A nanobody against a rhodanese domain-containing protein

The surface that this nanobody covered combined a loop rich in acidic residues, the edge of a strand and the face of a helix, with hydrophobic side chains among the charged ones. It belonged to a rhodanese domain-containing protein from Thermodesulfobacteriota. All structures and outcomes here were computed predictions, and nothing was measured in the laboratory.

Target sequence: MLRIISSFVGLLISVLPGHAEDDVNIIDIVQTDRLLQDGAVFIDNRLEQKFFLGHIKGAVNLPFFVENDPGNKMTRENLFKAIGDKETVVFYCTGNQRAYHALKQAKQWGVSAEMYWYKNGFEEWKMLKKKIVD

Starting nanobody: DVQLQASGGGSVQAGGSLRLSCVASQNISTFLSMGWYRQVPGSQRERVALINRVQIIYAGSVEGRFTISRDNAKNSIYLQMNNLKPEDSAVYYCRARDRELYWGQGTQVTVSS

Modelled complex:
């Protein structure tokens, strides 16, 4: 009984996993503050309650969750509306990975603005006594 | 303290090509982004092309005709401009960003009909 073995010769042109976070541009607080002064759009991916208690001046609150979560407010339409014709957008959250995943989703939607992740987020902004508005 | 030296401008007829170069005084891998901007008298500078670590972005008016590239070993970026049109005539500026925003001196591109 002869068994034909299928060869998938092309399969091992390895999809090497990217290094974690190598697929986004991370910015520090000095770069973030300068981009704010230069008129970049800021997307705050935190929960609405946290946003109302304090946020970076001019930020648009688009809470980000998995697609089917009723708390998710970052839709393609809402993000594109928030960015408008601006050349640069900054995503931030408290300091965890929510804003990273939001940025990755924006990339899949074809956002043409420069996209940056303020990784240390609002916890650092507040700790270093940067300007906060409510 | 960052210096950017742009070159390669000139006059060409419509349909021609030019290659702009911008040499930085420091390692360009340390910049958050670099790009080419252009300005016609009486207008604001507009972004033509931008390159950062993970993105390349073109203005819609130049997409498919212009190509930005980067050579880290030469601390340089380039703009290959093909199928040039009279509306591409402008002063072209190299820009770099890290903690501050740095501009090179412009180089004139003139495309005649």
């Amino acid at each position: 009984m002869l068994r034909i073995i299928s060869s998938f010769v092309g399969l091992l042109i390895s999809v090497l996993p990217g290094h974690a976070e190598d697929d986004v541009n991370i910015i520090d607080i000095v770069q973030t503050d300068r981009l704010l002064q230069d008129g970049a759009v800021f997307i705050d991916n935190r929960l609405e309650q946290k946003f109302f208690l304090g946020h970076i001046k001019g930020a648009v609150n688009l809470p980000f969750f998995v697609e089917n979560d009723p708390g998710n407010k970052m839709t393609r339409e809402n993000l594109f509306k928030a960015i408008g014709d601006k050349e640069t957008v900054v995503f931030y959250c408290t300091g965890n990975q929510r804003a990273y995943h939001a940025l990755k989703q924006a990339k899949q939607w074809g956002v043409s603005a420069e996209m940056y992740w303020y990784k240390n987020g609002f916890e650092e902004w507040k700790m270093l006594k940067k300007k906060i508005v409510d | 303290d960052v210096q950017l030296q742009a070159s390669g401008g000139g006059s060409v007829q419509a349909g021609g090509s030019l290659r702009l170069s911008c040499v930085a005084s420091q390692n360009i891998s340390t910049f958050l982004s670099m790009g080419w901007y252009r300005q016609v008298p009486g207008s604001q500078r507009e972004r033509v092309a931008l390159i950062n670590r993970v993105q390349i972005i073109y203005a819609g008016s130049v997409e498919g005709r212009f190509t930005i590239s980067r050579d880290n070993a030469k601390n340089s970026i380039y703009l290959q401009m093909n199928n040039l049109k009279p509306e591409d005539s402008a002063v072209y500026y190299c820009r770099a960003r890290d903690r501050e925003l740095y501009w090179g001196q412009g180089t004139q591109v003139t495309v005649s009909s």

Residues are numbered sequentially along each chain, without an antibody numbering scheme. At the start, the binder's CDR2 lay against the target's D22 to N25 loop and the strand around E114, while CDR3 met the helix bearing R34, L35 and D38. Each round made one replacement in the running best, initially the starting nanobody.

Round 1 tried R53P in CDR2, and the variant ranked far lower. The binder's arginine had hydrogen-bonded to the backbone of target D22 and V24, whereas the proline variant had no reliable pose. Proline cannot donate hydrogen bonds and restricts the shape of a loop, and either property may have mattered.

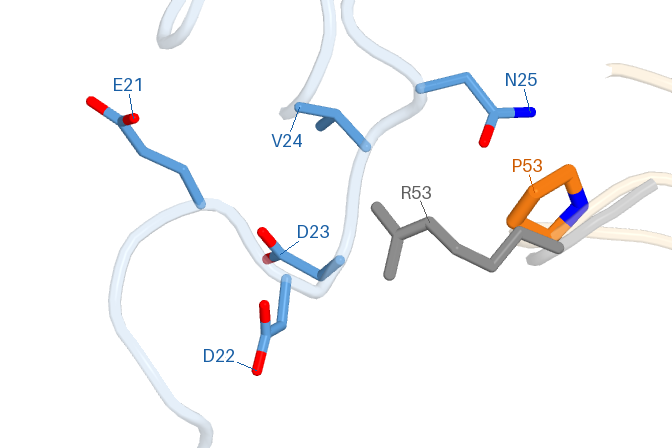
R53P overlaid on the earlier pose beside target E21 to N25, with the old side chain gray, the new one orange and target residues blue. Here and below, any dashes link polar atoms that lie close in one sampled model; the text follows the consensus of the predictions, so the two can differ.

In round 2, R95Y in CDR3 ranked far below the running best. R95 had formed a salt bridge with target E114, and with tyrosine the complex could not be modelled confidently. A neutral, bulky ring was probably a poor substitute for a positive charge beside that carboxylate.

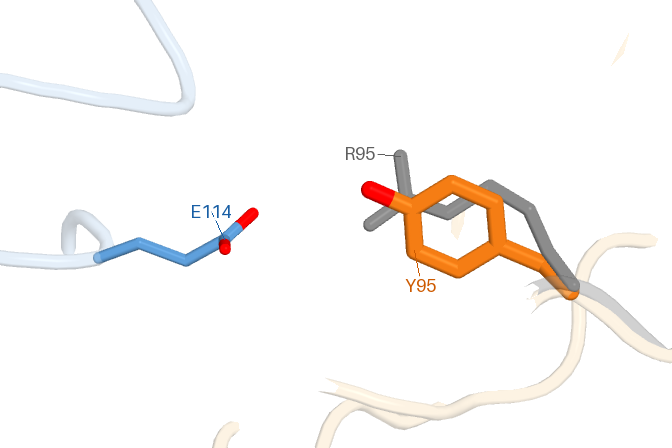
R95Y overlaid on the earlier pose, with target E114.

Round 3 brought Q55R to CDR2 and ranked far lower. The glutamine had packed against target E114 and hydrogen-bonded to the backbone of A113 and M115, but the arginine variant's placement was uncertain. A positive charge might seem welcome near E114, yet backbone groups demand precise geometry, which the longer side chain presumably could not supply.

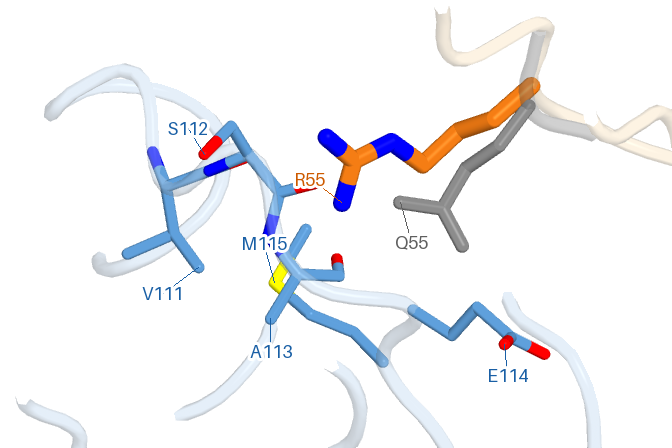
Q55R overlaid on the earlier pose, with target V111 to M115.

L50N, also in CDR2, ranked far lower in round 4. Leucine had rested against target E114, and asparagine left no dependable binding mode. Glutamate has a nonpolar stem beneath its charged tip, and a small polar amide may have covered it less well.

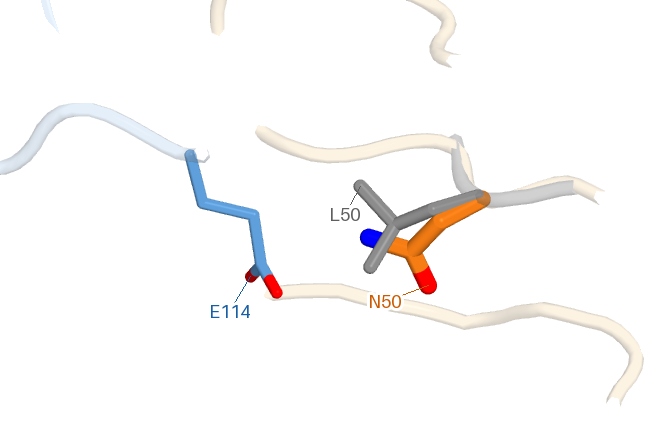
L50N overlaid on the earlier pose, with target E114.

Round 5 reversed a CDR3 charge with E100R, which ranked far lower. The binder's glutamate had made a salt bridge with target R34. No trustworthy pose emerged for the variant, plausibly because an attractive pair had become two repelling arginines.

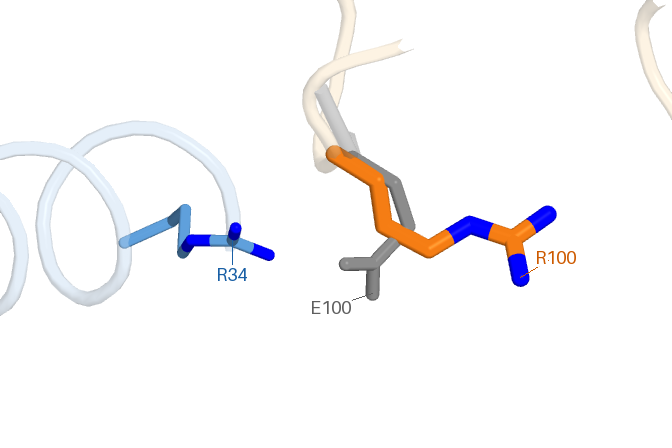
E100R overlaid on the earlier pose, with target R34.

With R53E in round 6, the design ranked far lower and could not be docked with confidence. Glutamate could not take over arginine's hydrogen bonds to the backbone of target D22 and V24, and it brought negative charge to an acidic loop. Both proline and glutamate lacked side-chain donors, suggesting a shared cause.

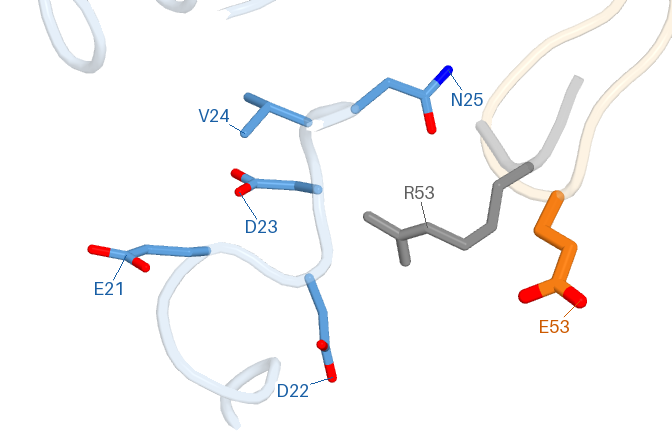
R53E overlaid on the earlier pose, with target E21 to N25.

Round 7 tested R97Q in CDR3, and it ranked far lower. R97 had packed against target L35 and formed a salt bridge with D38, although it sat close to the like charge of R34. The glutamine variant had no convincing pose, so the salt bridge and packing apparently outweighed any relief from that repulsion.

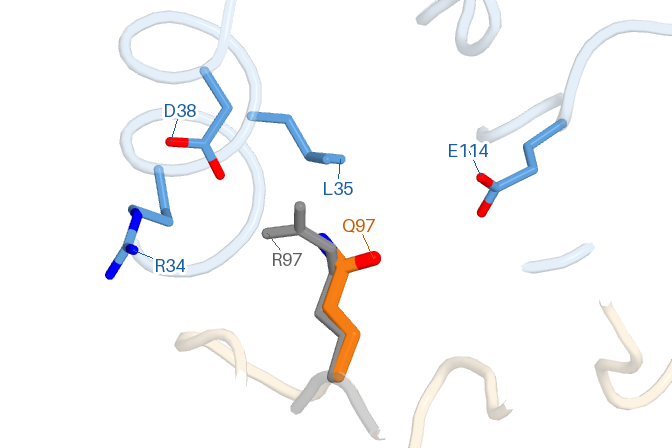
R97Q overlaid on the earlier pose, with target R34, L35, D38 and E114.

In round 8, L32M in CDR1 ranked higher and became the running best. Leucine had packed against target I27 and Y116. Methionine kept Y116 and exchanged I27 for Q31 and L35 on the helix, while the binder's neighboring S33 gained a hydrogen bond to target E114. The flexible, unbranched side chain probably fitted the space between helix and strand better while remaining hydrophobic.

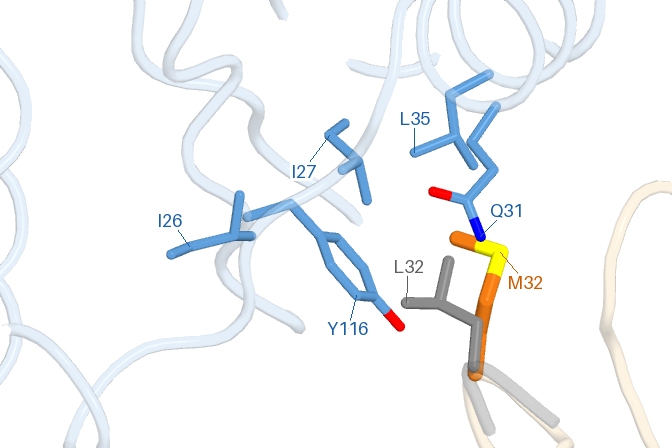
L32M with target I26, I27, Q31, L35 and Y116.

Round 9 added L50Y to the M32 design and ranked far lower. Where leucine had packed on target E114, tyrosine gave no reliable arrangement. The ring may have been too large. Together with the asparagine result, this suggested a need for a medium-sized, nonpolar side chain.

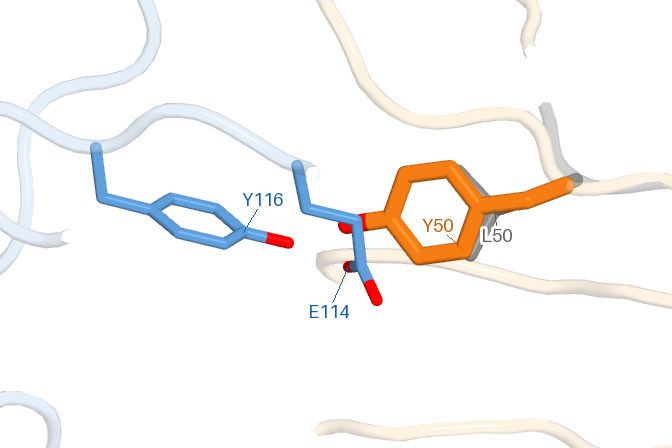
L50Y overlaid on the earlier pose, with target E114 and Y116.

V54L, the CDR2 replacement of round 10, ranked far lower. Valine had packed against target D23 and V24, and leucine kept both while also reaching N25. However, the binder's adjacent Q55 lost its packing against target E114 and M115. The extra bulk may have shifted CDR2 relative to the strand, at a cost greater than the new contact was worth.

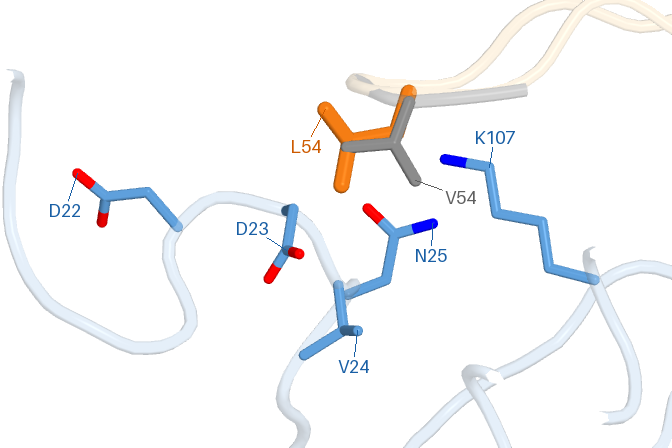
V54L with target D22 to N25 and K107.

Round 11 made I57T in CDR2, which ranked far lower. In the running best, isoleucine lay across target S112, A113 and E114, but the threonine variant could not be placed with any certainty. Threonine is also branched next to the backbone, so its smaller size and polar hydroxyl were the likelier causes.

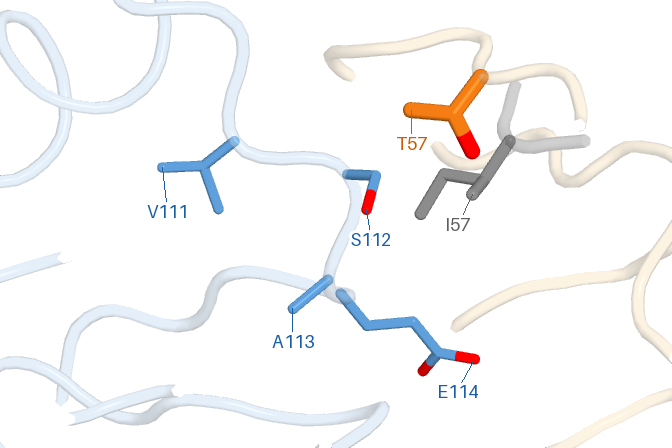
I57T with target V111 to E114.

In round 12, V54I ranked lower, though by less than V54L had. Isoleucine likewise retained valine's contacts with target D23 and V24 and added N25, and the contacts alone did not explain the drop. Both larger side chains fared worse, hinting at limited room, and isoleucine's valine-like branching may have softened the penalty.

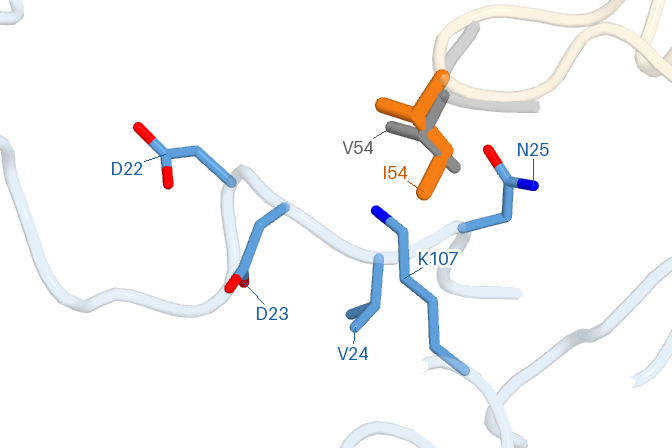
V54I with target D22 to N25 and K107.

Round 13 removed a CDR3 side chain with R99G, and the design ranked higher, becoming the running best. In the M32 design, R99 had formed a salt bridge with target D28 and packed against V30. Glycine only grazed target R34 and D38, and the binder's Q55 lost its packing on target M115. These losses did not account for the improvement. Possibly glycine let the loop turn more comfortably, or removing a positive charge near target R34 helped.

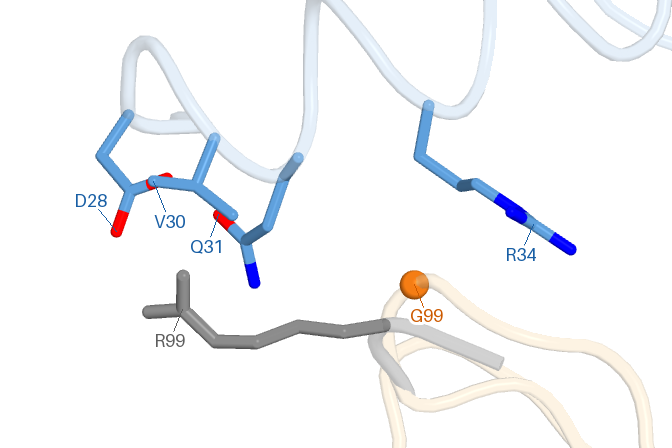
R99G with target D28, V30, Q31 and R34.

R97V, made in round 14 on the design carrying M32 and G99, ranked far lower and yielded no credible pose. Valine is hydrophobic and might have suited target L35, but it is short and cannot form arginine's salt bridge with D38. As with glutamine, the loss of reach and positive charge was the likely problem.

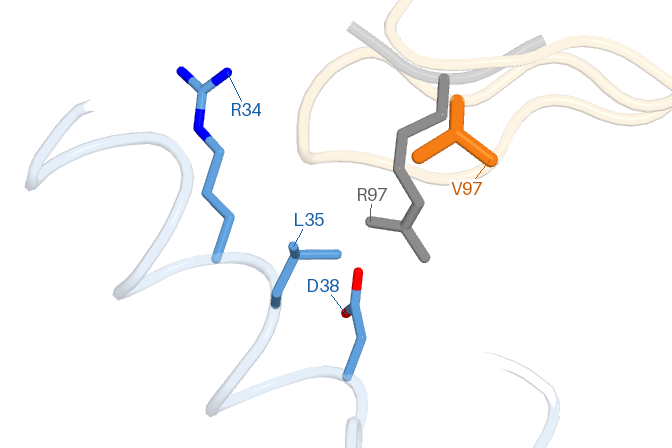
R97V overlaid on the earlier pose, with target R34, L35 and D38.

Round 15 introduced Q55E, which ranked far lower. Glutamine's hydrogen bonds to the backbone of target A113 and M115 disappeared, leaving glutamate in only faint contact with N25, E114 and M115. The binder's I57 also lost its packing on target A113, although binder E100 gained packing on target R34. Glutamate has nearly glutamine's shape but no side-chain donor, and it put negative charge near target E114. With the arginine result, this pointed to a need for a neutral amide of the right length.

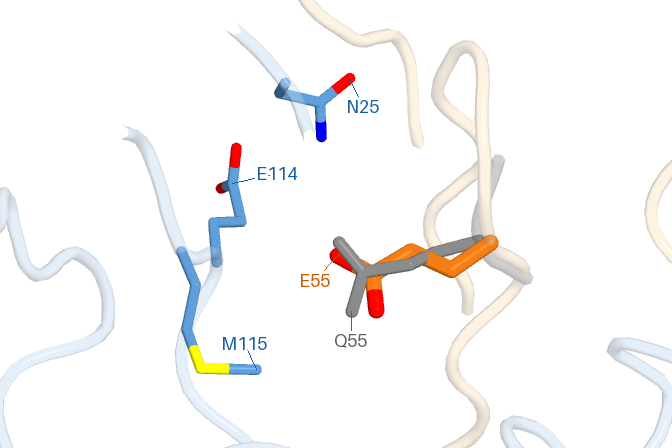
Q55E with the old binder overlaid on the new pose, beside target N25, E114 and M115.

In round 16, N52L in CDR2 ranked higher and was kept as the running best. Asparagine had hydrogen-bonded to target N25, whereas leucine packed against N25, E114 and Y116. The binder's R53 and V54 gained backbone hydrogen bonds to target N25, and V54 now packed on it too. In exchange, binder S33 lost its hydrogen bond to target E114, binder Q55 its packing on that residue, and binder I57 its packing on target A113. Leucine seemingly filled the space between the target's loop and strand while the binder's backbone took over the hydrogen bonding.

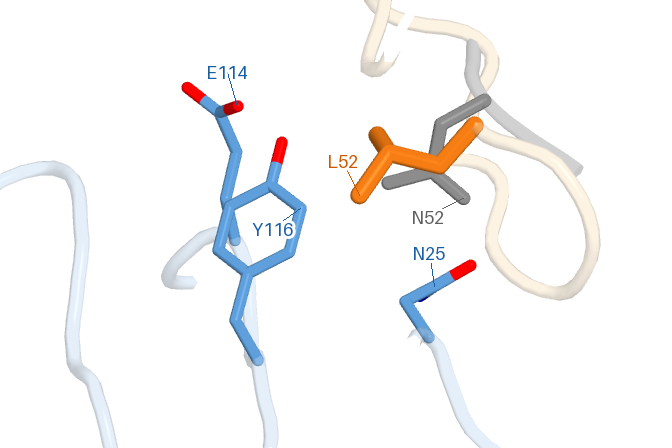
N52L with target N25, E114 and Y116.

The best design overall carried L32M, R99G and N52L. It ranked far higher than the starting nanobody, and its interface was predicted with confidence.

Final nanobody: DVQLQASGGGSVQAGGSLRLSCVASQNISTFMSMGWYRQVPGSQRERVALILRVQIIYAGSVEGRFTISRDNAKNSIYLQMNNLKPEDSAVYYCRARDGELYWGQGTQVTVSS

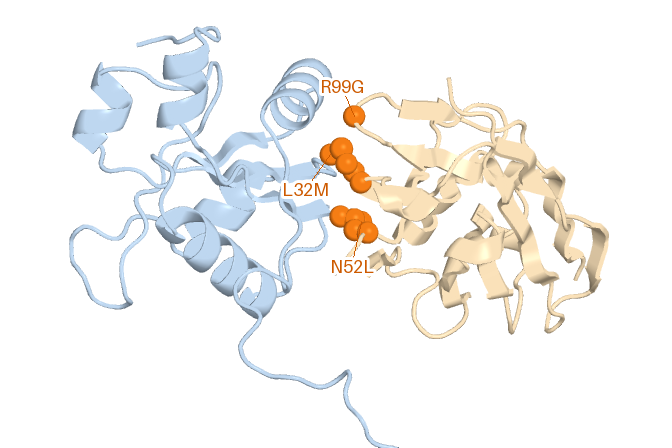
The whole final complex, with the target pale blue, the binder pale orange and side chains that differ from the start as orange spheres.

On this target, the predictions favored a binder that surrounded E114 with both charge and nonpolar packing. Binder R95 supplied the salt bridge, while L50, L52 and I57 supplied medium-sized hydrophobic side chains. Binder M32 extended that packing from target Y116 to Q31 and L35. The target's exposed backbone called for well-placed hydrogen bonds, from arginine at binder position 53 and glutamine at 55, with a compact valine between them. The helix favored complementary charges, with binder R97 against target D38 and binder E100 against target R34, while glycine was preferred to arginine at binder position 99. Framework residues Y37 and R47 also met target E87, but were never varied.

The predictions argued against removing or reversing the charges at binder positions 53, 95, 97 and 100, putting a charge at 55, enlarging 54, or placing polar side chains at 50 and 57. They also showed that a polar contact was not always worth keeping, since the design ranked higher after giving up the salt bridge at 99 and the side-chain hydrogen bond at 52.